# Designing a minibinder against a Neptunomonas protein-tyrosine-phosphatase

This site on a Neptunomonas protein-tyrosine-phosphatase poses a problem of mixed chemistry. Its loops expose nonpolar side chains, while acidic and basic groups lie nearby. A binder must cover the nonpolar patches and still give the charges suitable partners.

Target sequence: MLAELIERFTKKKPSVKVLVVCMENVCRSPMAEGALKQAVAKHGLAAAVEVKSAGTLVSQPGRRPDVRAIKVAQARGIDITTTRSKIIKPADFTYYDYILAADKDVLSSLQKINKPDAYGKILLLMSFVKNPDTLEIPDPYFGNIAGFERVMDLVERAAEEMVSTLISTNSIHD

Starting design, a helical minibinder of 65 residues: DERARRILELLEELKREGAYDYARYMKLLFKIARRRFGPGSEERRAAEELLIRRMRKYLEERRRQ

Co-folded model of the target and the binder:
């Protein structure tokens, strides 16, 4: 009984667990979560890679993504409508193999909160991009739809580069 | 305290620059950070420092136009 439960519990365990983080978890990180899930699925790795998102300062947990984020993602074939905003929790720093910050301000906040235990796993999402024009994904909230399009372009590129890195390092084989 | 004073100064500067909606949003997040995280916690410190950086960056970008 217990051995069977343990085996069942661990049988379909993802090899890699990824959390993408921005401030509110309604614009950048839901879009990045969607882009990562799409890239993972495109490479046939959905059972091996778990992707979620969270925020460092969430004004109202349980919110749907910003309607502009939903629209831009949908135009790219990415459905983020089931994502709900949530606050990053202490347990997340233990559970996830990668905690990916949208920008340097979010990165600094995450490192300050859990510096000793999360050393080396808290990274900029754009750090996976080779020769990037920017290491930061701008907050589009107080801009126009073009800002959301730029975010979507950035997170799609970063998602593909990250999946390529995971494959080449064999992090998702075994 | 020093971070609260700095945040209030930045909020006033945002209003002087006409960024009223952004200032209201930053003030909301400041109040939420203080309600959600205890005094002296690393979470509150991290949240308030993030707000300071975001408001400074916003003002810098606004002034470049």
């Amino acid at each position: 009984m217990l051995a069977e439960l343990i085996e069942r519990f661990t049988k379909k365990k993802p090899s890699v667990k990824v959390l993408v983080v921005c401030m509110e978890n309604v614009c950048r990180s839901p879009m990045a979560e969607g882009a990562l899930k799409q890239a993972v699925a495109k490479h046939g790795l959905a059972a091996a890679v778990e992707v979620k998102s969270a925020g460092t300062l969430v004004s109202q947990p349980g919110r749907r993504p910003d309607v502009r984020a939903i629209k831009v993602a949908q135009a790219r074939g990415i459905d983020i409508t089931t994502t709900r905003s949530k606050i990053i929790k202490p347990a997340d720093f233990t559970y996830y193999d990668y905690i990916l910050a949208a920008d340097k301000d979010v990165l600094s906040s995450l490192q300050k909160i859990n510096k000793p235990d999360a050393y080396g796993k808290i990274l900029l999402l754009m750090s996976f991009v080779k020769n990037p024009d920017t290491l930061e994904i701008p907050d589009p909230y107080f801009g126009n739809i073009a800002g959301f399009e730029r975010v979507m372009d950035l997170v799609e590129r970063a998602a593909e580069e990250m999946v390529s890195t995971l494959i080449s390092t064999n992090s998702i084989h075994d | 305290d020093e971070r609260a004073r700095r945040i209030l100064e930045l909020l006033e500067e945002l209003k002087r620059e006409g960024a009223y909606d952004y200032a209201r949003y930053m003030k909301l997040l400041f109040k939420i950070a203080r309600r959600r995280f205890g005094p002296g916690s690393e979470e509150r410190r991290a949240a308030e420092e993030l707000l300071i950086r975001r408001m400074r960056k916003y003002l810098e970008e606004r002034r470049r136009q």

All structures and effects here are computed by comparing modelled interfaces, and none is measured. Every mutation is made in the binder, and target residues are marked as such. Each trial is compared with the running best, initially the starting design, and its mutations are dropped unless stated otherwise.

## Trial 1: Arg36 to Lys, Glu42 to Asp, Glu43 to Arg and Ala46 to Phe

What do these mutations do together?

Result: Predicted affinity is much lower, and the binder cannot be placed reliably. In the starting design, Arg36 hydrogen-bonds to the target's Val58 backbone, Glu42 grazes its Lys112, Glu43 meets its Ile113, and Ala46 sits against its Ser109 and Lys112. Phenylalanine may crowd that spot, but no single mutation can be blamed.

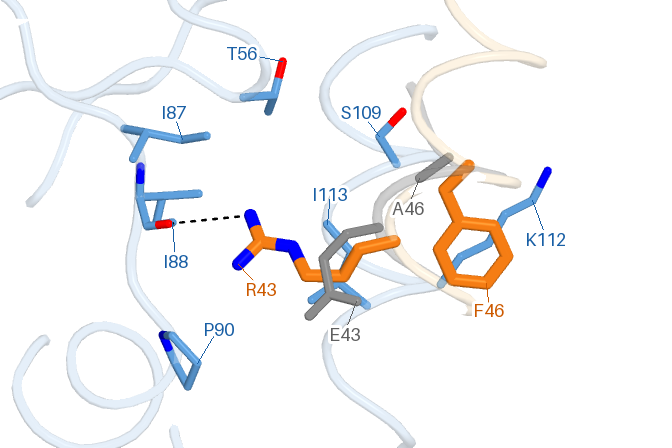
Ala46 to Phe and Glu43 to Arg are shown with target Ser109, Lys112 and Ile113, with old side chains gray, new ones orange and target residues blue. Only one of the repeated predictions is pictured each time, with dashes for its possible hydrogen bonds; the text follows the consensus of the predictions, so the two can differ.

## Trial 2: Tyr22 to Val

Can a small branched residue replace a ring?

Result: The mutation is predicted to be very damaging, leaving no dependable pose. Tyr22, in helix 2, rests against target Phe142. Valine is nonpolar but probably too short to replace this aromatic contact.

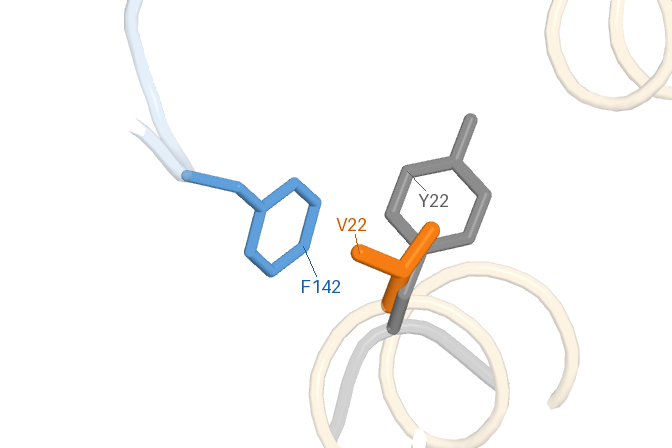
Tyr22 to Val is shown with target Phe142.

## Trial 3: Leu29 to Arg

How does a positive charge fare here?

Result: Predicted binding is sharply reduced, and the binder's position becomes uncertain. Leu29, in helix 2, lies against target Met23, Leu57 and Ser59. Burying a charge on this largely nonpolar patch is likely costly.

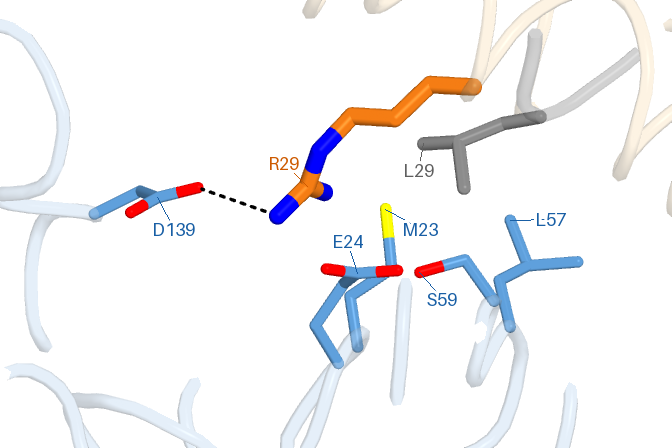
Leu29 to Arg is shown with target Met23, Glu24, Leu57 and Ser59.

## Trial 4: Glu49 to Tyr

What follows when an acid becomes aromatic?

Result: This is expected to hurt badly, and no convincing complex emerges. Glu49, in helix 3, forms a salt bridge with target Lys112. Neutral, bulky tyrosine cannot supply that pairing, which may explain the loss.

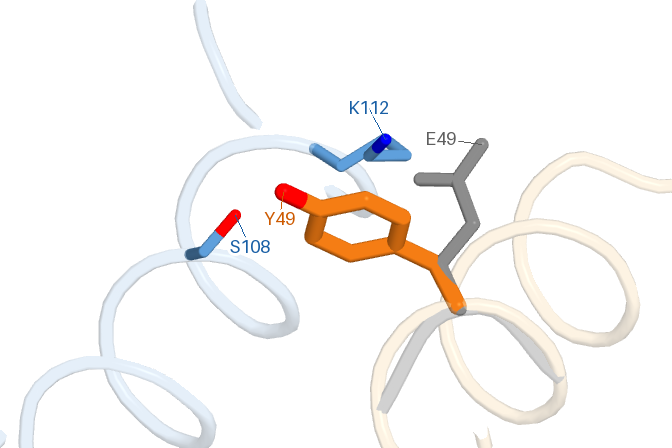
Glu49 to Tyr, laid onto the earlier pose, is shown with target Ser108 and Lys112.

## Trial 5: Arg54 to Ser

Will a small polar residue serve?

Result: Predicted affinity is far lower, with no reliable placement. Arg54, in helix 3, touches target Asp105 and forms a salt bridge with target Asp139. Its charge and reach apparently outweigh any repulsion from nearby target Arg28.

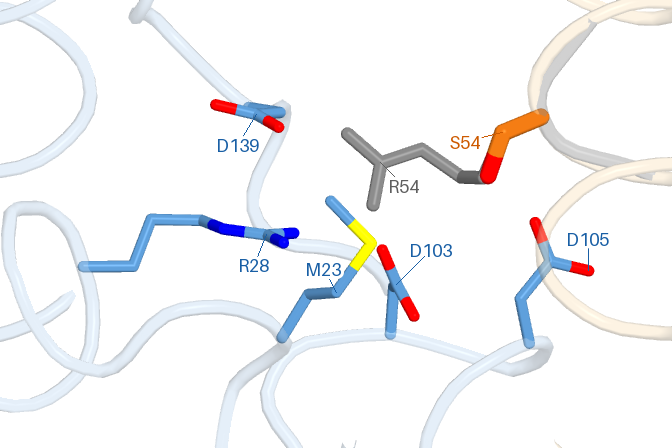
Arg54 to Ser, laid onto the earlier pose, is shown with target Arg28, Asp105 and Asp139.

## Trial 6: Arg36 to Gln

Can an amide stand in for arginine?

Result: Glutamine is predicted to be highly damaging, and the pose is unresolved. From helix 2, Arg36 hydrogen-bonds to the target's Val58 backbone and leans on its Ile87. Glutamine also donates hydrogen bonds, but may be too short to do both jobs.

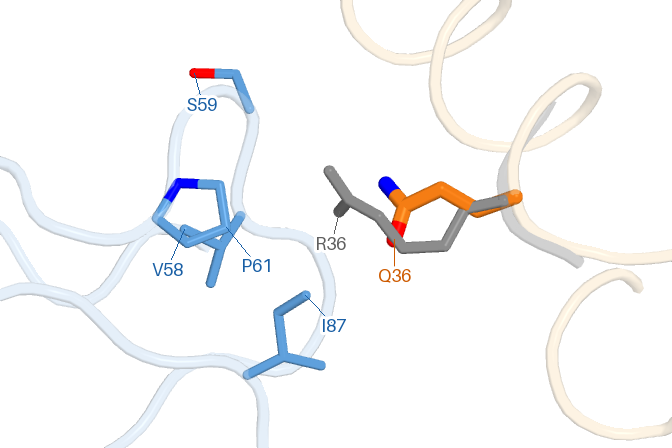
Arg36 to Gln, laid onto the earlier pose, is shown with target Val58 and Ile87.

## Trial 7: Glu42 to Asn

What does trading an acid for an amide do?

Result: Predicted binding is greatly improved, and this becomes the running best. In helix 3, Glu42 only grazes target Lys112, while Asn42 also brushes target Ile113 and Lys115. Binder Glu49 gains packing against target Lys112, and binder Leu29 loses target Ser59. These small shifts do not explain so large a gain.

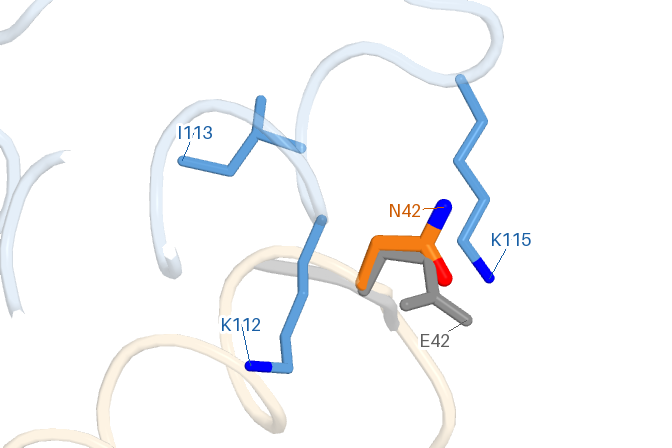
Glu42 to Asn is shown with target Lys112, Ile113 and Lys115.

## Trial 8: Arg36 to Ala

What happens when the side chain shrinks to a methyl?

Result: Alanine is expected to hurt severely, giving no trustworthy pose. It has no side-chain donor for the target's Val58 backbone and little reach toward its Ile87, which suggests that these contacts anchor the binder.

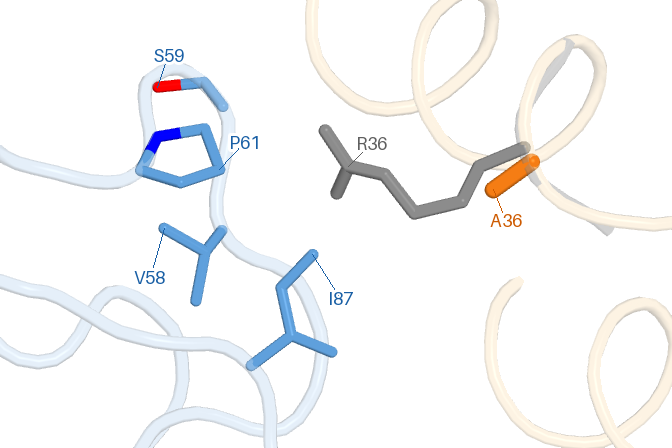
Arg36 to Ala, laid onto the earlier pose, is shown with target Val58 and Ile87.

## Trial 9: Tyr25 to His, Gly38 to Pro, Glu49 to Asp and Arg54 to Lys

How does this combination compare?

Result: Predicted affinity is lower. His25, in helix 2, keeps target Glu24 and Phe142 but loses target Met23, which Lys54 now touches. Asp49 and Lys54 retain their salt bridges, though Asp49 no longer packs against target Lys112. Loop position 38 has no steady target contact before or after. The cause cannot be isolated.

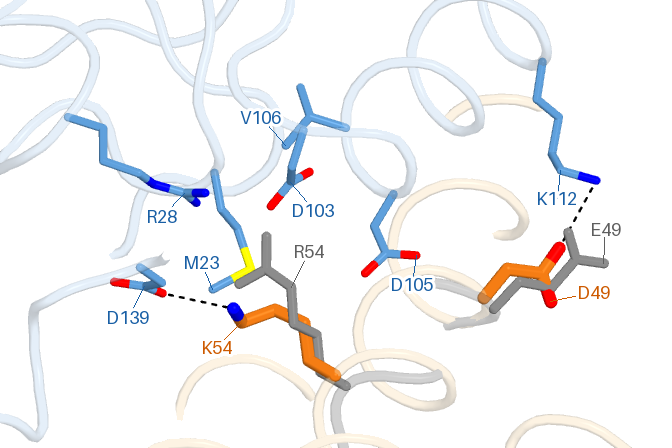
Arg54 to Lys and Glu49 to Asp are shown with target Met23, Lys112 and Asp139.

## Trial 10: Leu51 to Ala

Will a smaller nonpolar residue do?

Result: Predicted binding is greatly reduced, and the placement is unreliable. Leu51, in helix 3, covers target Leu57. Alanine probably leaves a gap in that hydrophobic packing.

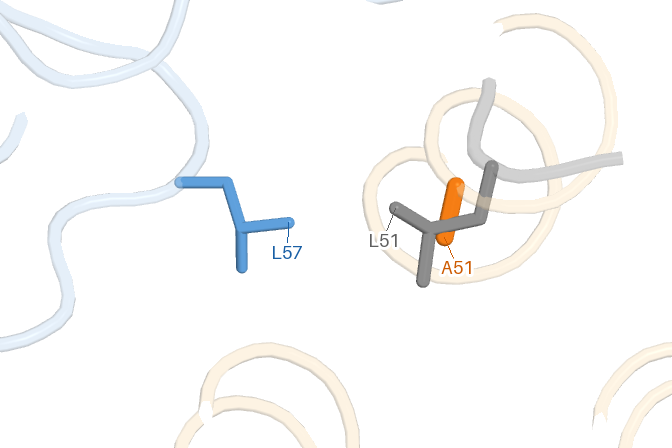
Leu51 to Ala is shown with target Leu57.

## Trial 11: Leu29 to Val

What is the effect of one carbon fewer?

Result: The mutation is predicted to be strongly damaging. Val29 still touches target Leu57 but loses target Met23, and binder Glu43 loses target Ile113. Together with the arginine trial, this suggests that position 29 needs both nonpolar character and leucine's reach.

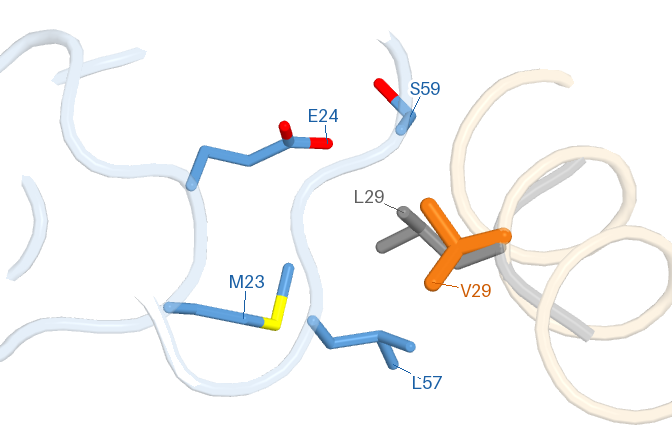
Leu29 to Val is shown with target Met23 and Leu57.

## Trial 12: Arg53 to Lys

Are the two bases interchangeable here?

Result: Predicted affinity is much lower, with no well-defined pose. Arg53, in helix 3, engages target Asp105 through packing, a salt bridge and a hydrogen bond to its backbone. Lysine keeps the charge, but its amine probably cannot span both partners as arginine's broad guanidinium group can.

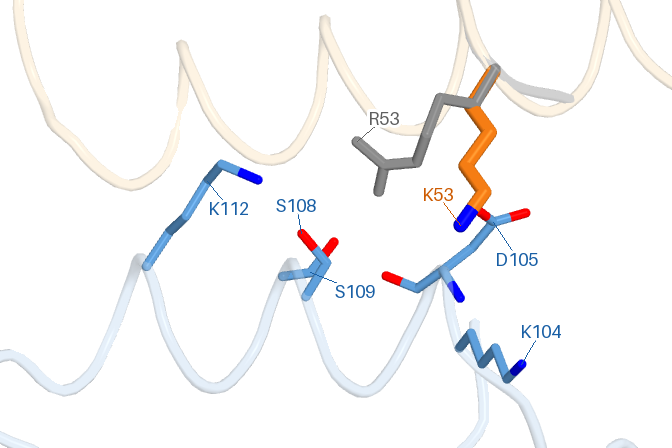
Arg53 to Lys, laid onto the earlier pose, is shown with target Asp105 and Lys112.

## Trial 13: Arg53 to Glu

What does reversing this charge do?

Result: The reversal is expected to hurt greatly, and the binder is again not reliably placed. Glutamate would remove the like-charge pairing with target Lys112, but would face acidic target Asp105. Given the lysine result, losing arginine's hydrogen-bonding geometry may matter as well as charge.

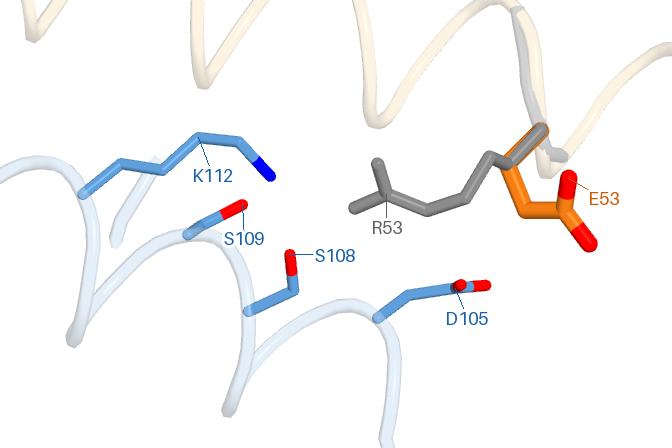
Arg53 to Glu, laid onto the earlier pose, is shown with target Asp105 and Lys112.

## Trial 14: Arg45 to Asp

How does a reversal fare earlier in helix 3?

Result: Aspartate is predicted to be advantageous and joins the running best. Arg45 rests on target Lys112, close to the positive charge of target Lys115. Asp45 keeps the packing and presumably relieves the repulsion, although binder Glu49 loses its packing against that same Lys112.

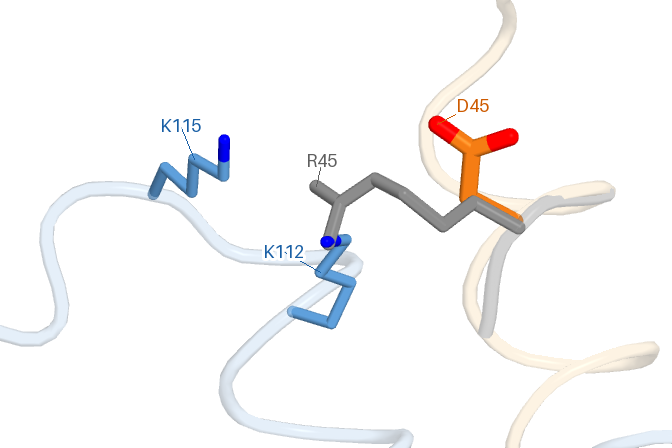
Arg45 to Asp is shown with target Lys112 and Lys115.

## Trial 15: Arg36 to Phe

Can an aromatic ring take this position?

Result: Predicted binding is heavily reduced. Phe36 touches target Pro61 but gives up the target's Val58 backbone and Ile87. Like glutamine and alanine, it seems unable to match arginine's combination of length and hydrogen bonding.

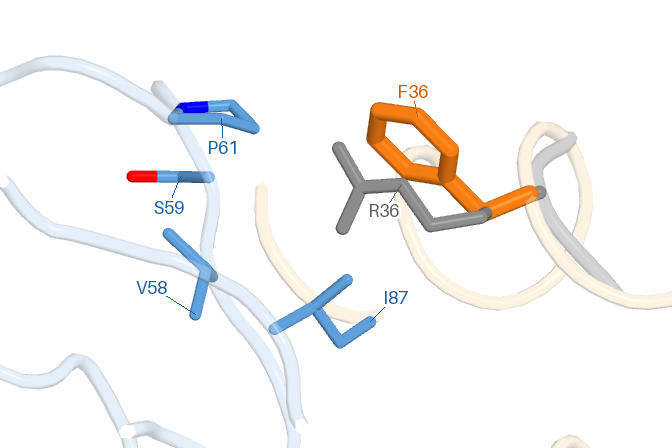
Arg36 to Phe is shown with target Val58, Pro61 and Ile87.

## Trial 16: Arg54 to Lys

What does this mutation do alone?

Result: Lysine is predicted to be tolerated, with about the same outcome, so Arg54 stays. Both residues touch target Met23 and form a salt bridge with target Asp139. A long positive side chain appears sufficient, and this mutation alone is unlikely to explain trial 9.

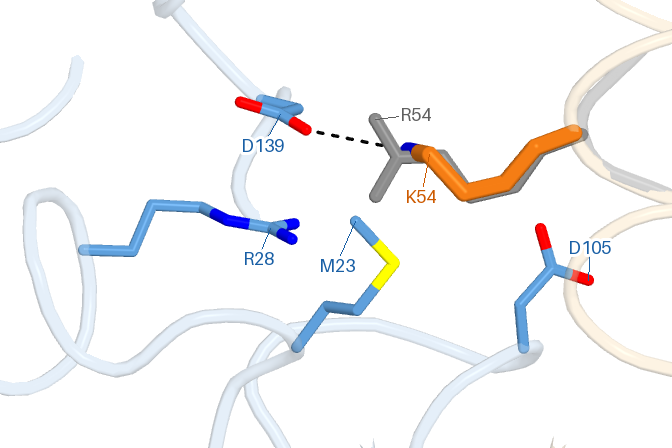
Arg54 to Lys is shown with target Met23, Arg28 and Asp139.

## Trial 17: Asp45 to Glu

Does the length of the acid matter?

Result: Predicted binding is essentially unchanged, and Asp45 stays. Glu45 keeps the packing and adds a salt bridge with target Lys112. The gain in trial 14 may therefore owe more to removing a positive charge than to any particular pairing.

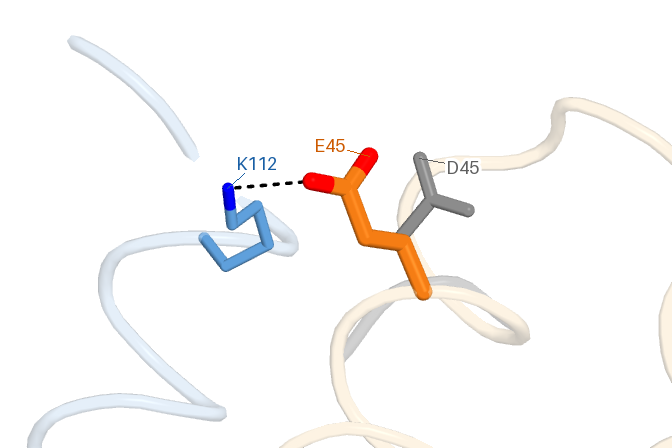
Asp45 to Glu is shown with target Lys112.

## Trial 18: Asp1 to Ser, Tyr25 to His, Leu28 to His and Phe37 to Trp

What is the combined effect?

Result: Predicted affinity is higher, and all four mutations enter the running best. Position 1 still makes no steady target contact. His25 keeps target Glu24 and Phe142 but loses target Met23, while His28 in helix 2 newly brushes target Ser59. Loop residue Trp37 packs against target Leu57, which Phe37 only grazed, and binder Arg54 gains a salt bridge with target Asp105. The larger ring may help, but no mutation can take sole credit.

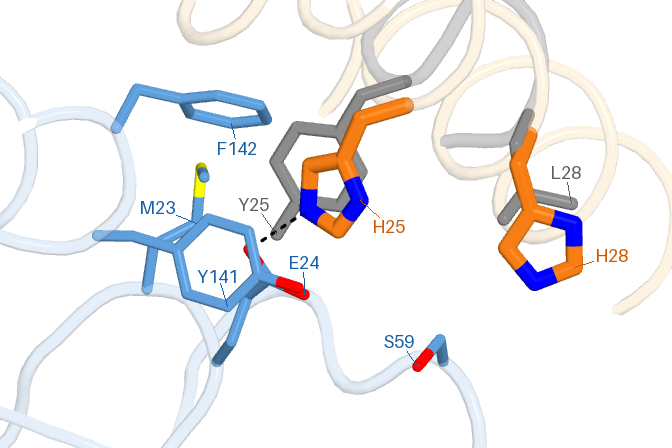
Tyr25 to His and Leu28 to His are shown with target Met23, Glu24, Ser59 and Phe142.

## What this target wants from a binder

The overall best carries the mutations of trials 7, 14 and 18. Its modelled interface is confident, and its predicted affinity is much higher than the starting design's.

Final design: SERARRILELLEELKREGAYDYARHMKHLFKIARRRWGPGSNERDAAEELLIRRMRKYLEERRRQ

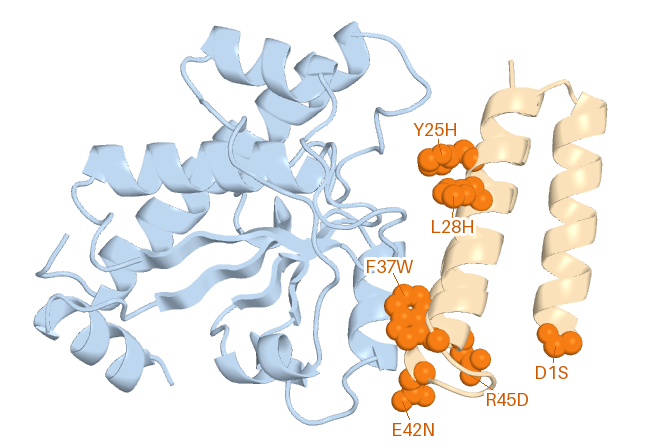
The whole final complex is shown with the target pale blue, the binder pale orange and side chains that differ from the start as orange spheres.

The predictions favor full-sized nonpolar residues against the target's loops: binder Leu29 and Leu51 on target Leu57, and aromatic Tyr22 on target Phe142. They favor arginine at binder positions 36 and 53, where it hydrogen-bonds to the backbone of target Val58 and Asp105, respectively. Position 54 accepts arginine or lysine opposite target Asp139.

Near target Lys112 and Lys115, they favor glutamate at binder position 49, either acid at 45 and asparagine at 42, though the reason for the last is unclear. His25 and Trp37 are supported only as part of a group.

The changes to avoid, according to the predictions, are shortening the nonpolar contacts, putting a positive charge at 29 or 45, removing the charge at 49 or 54, and replacing Arg36 or Arg53.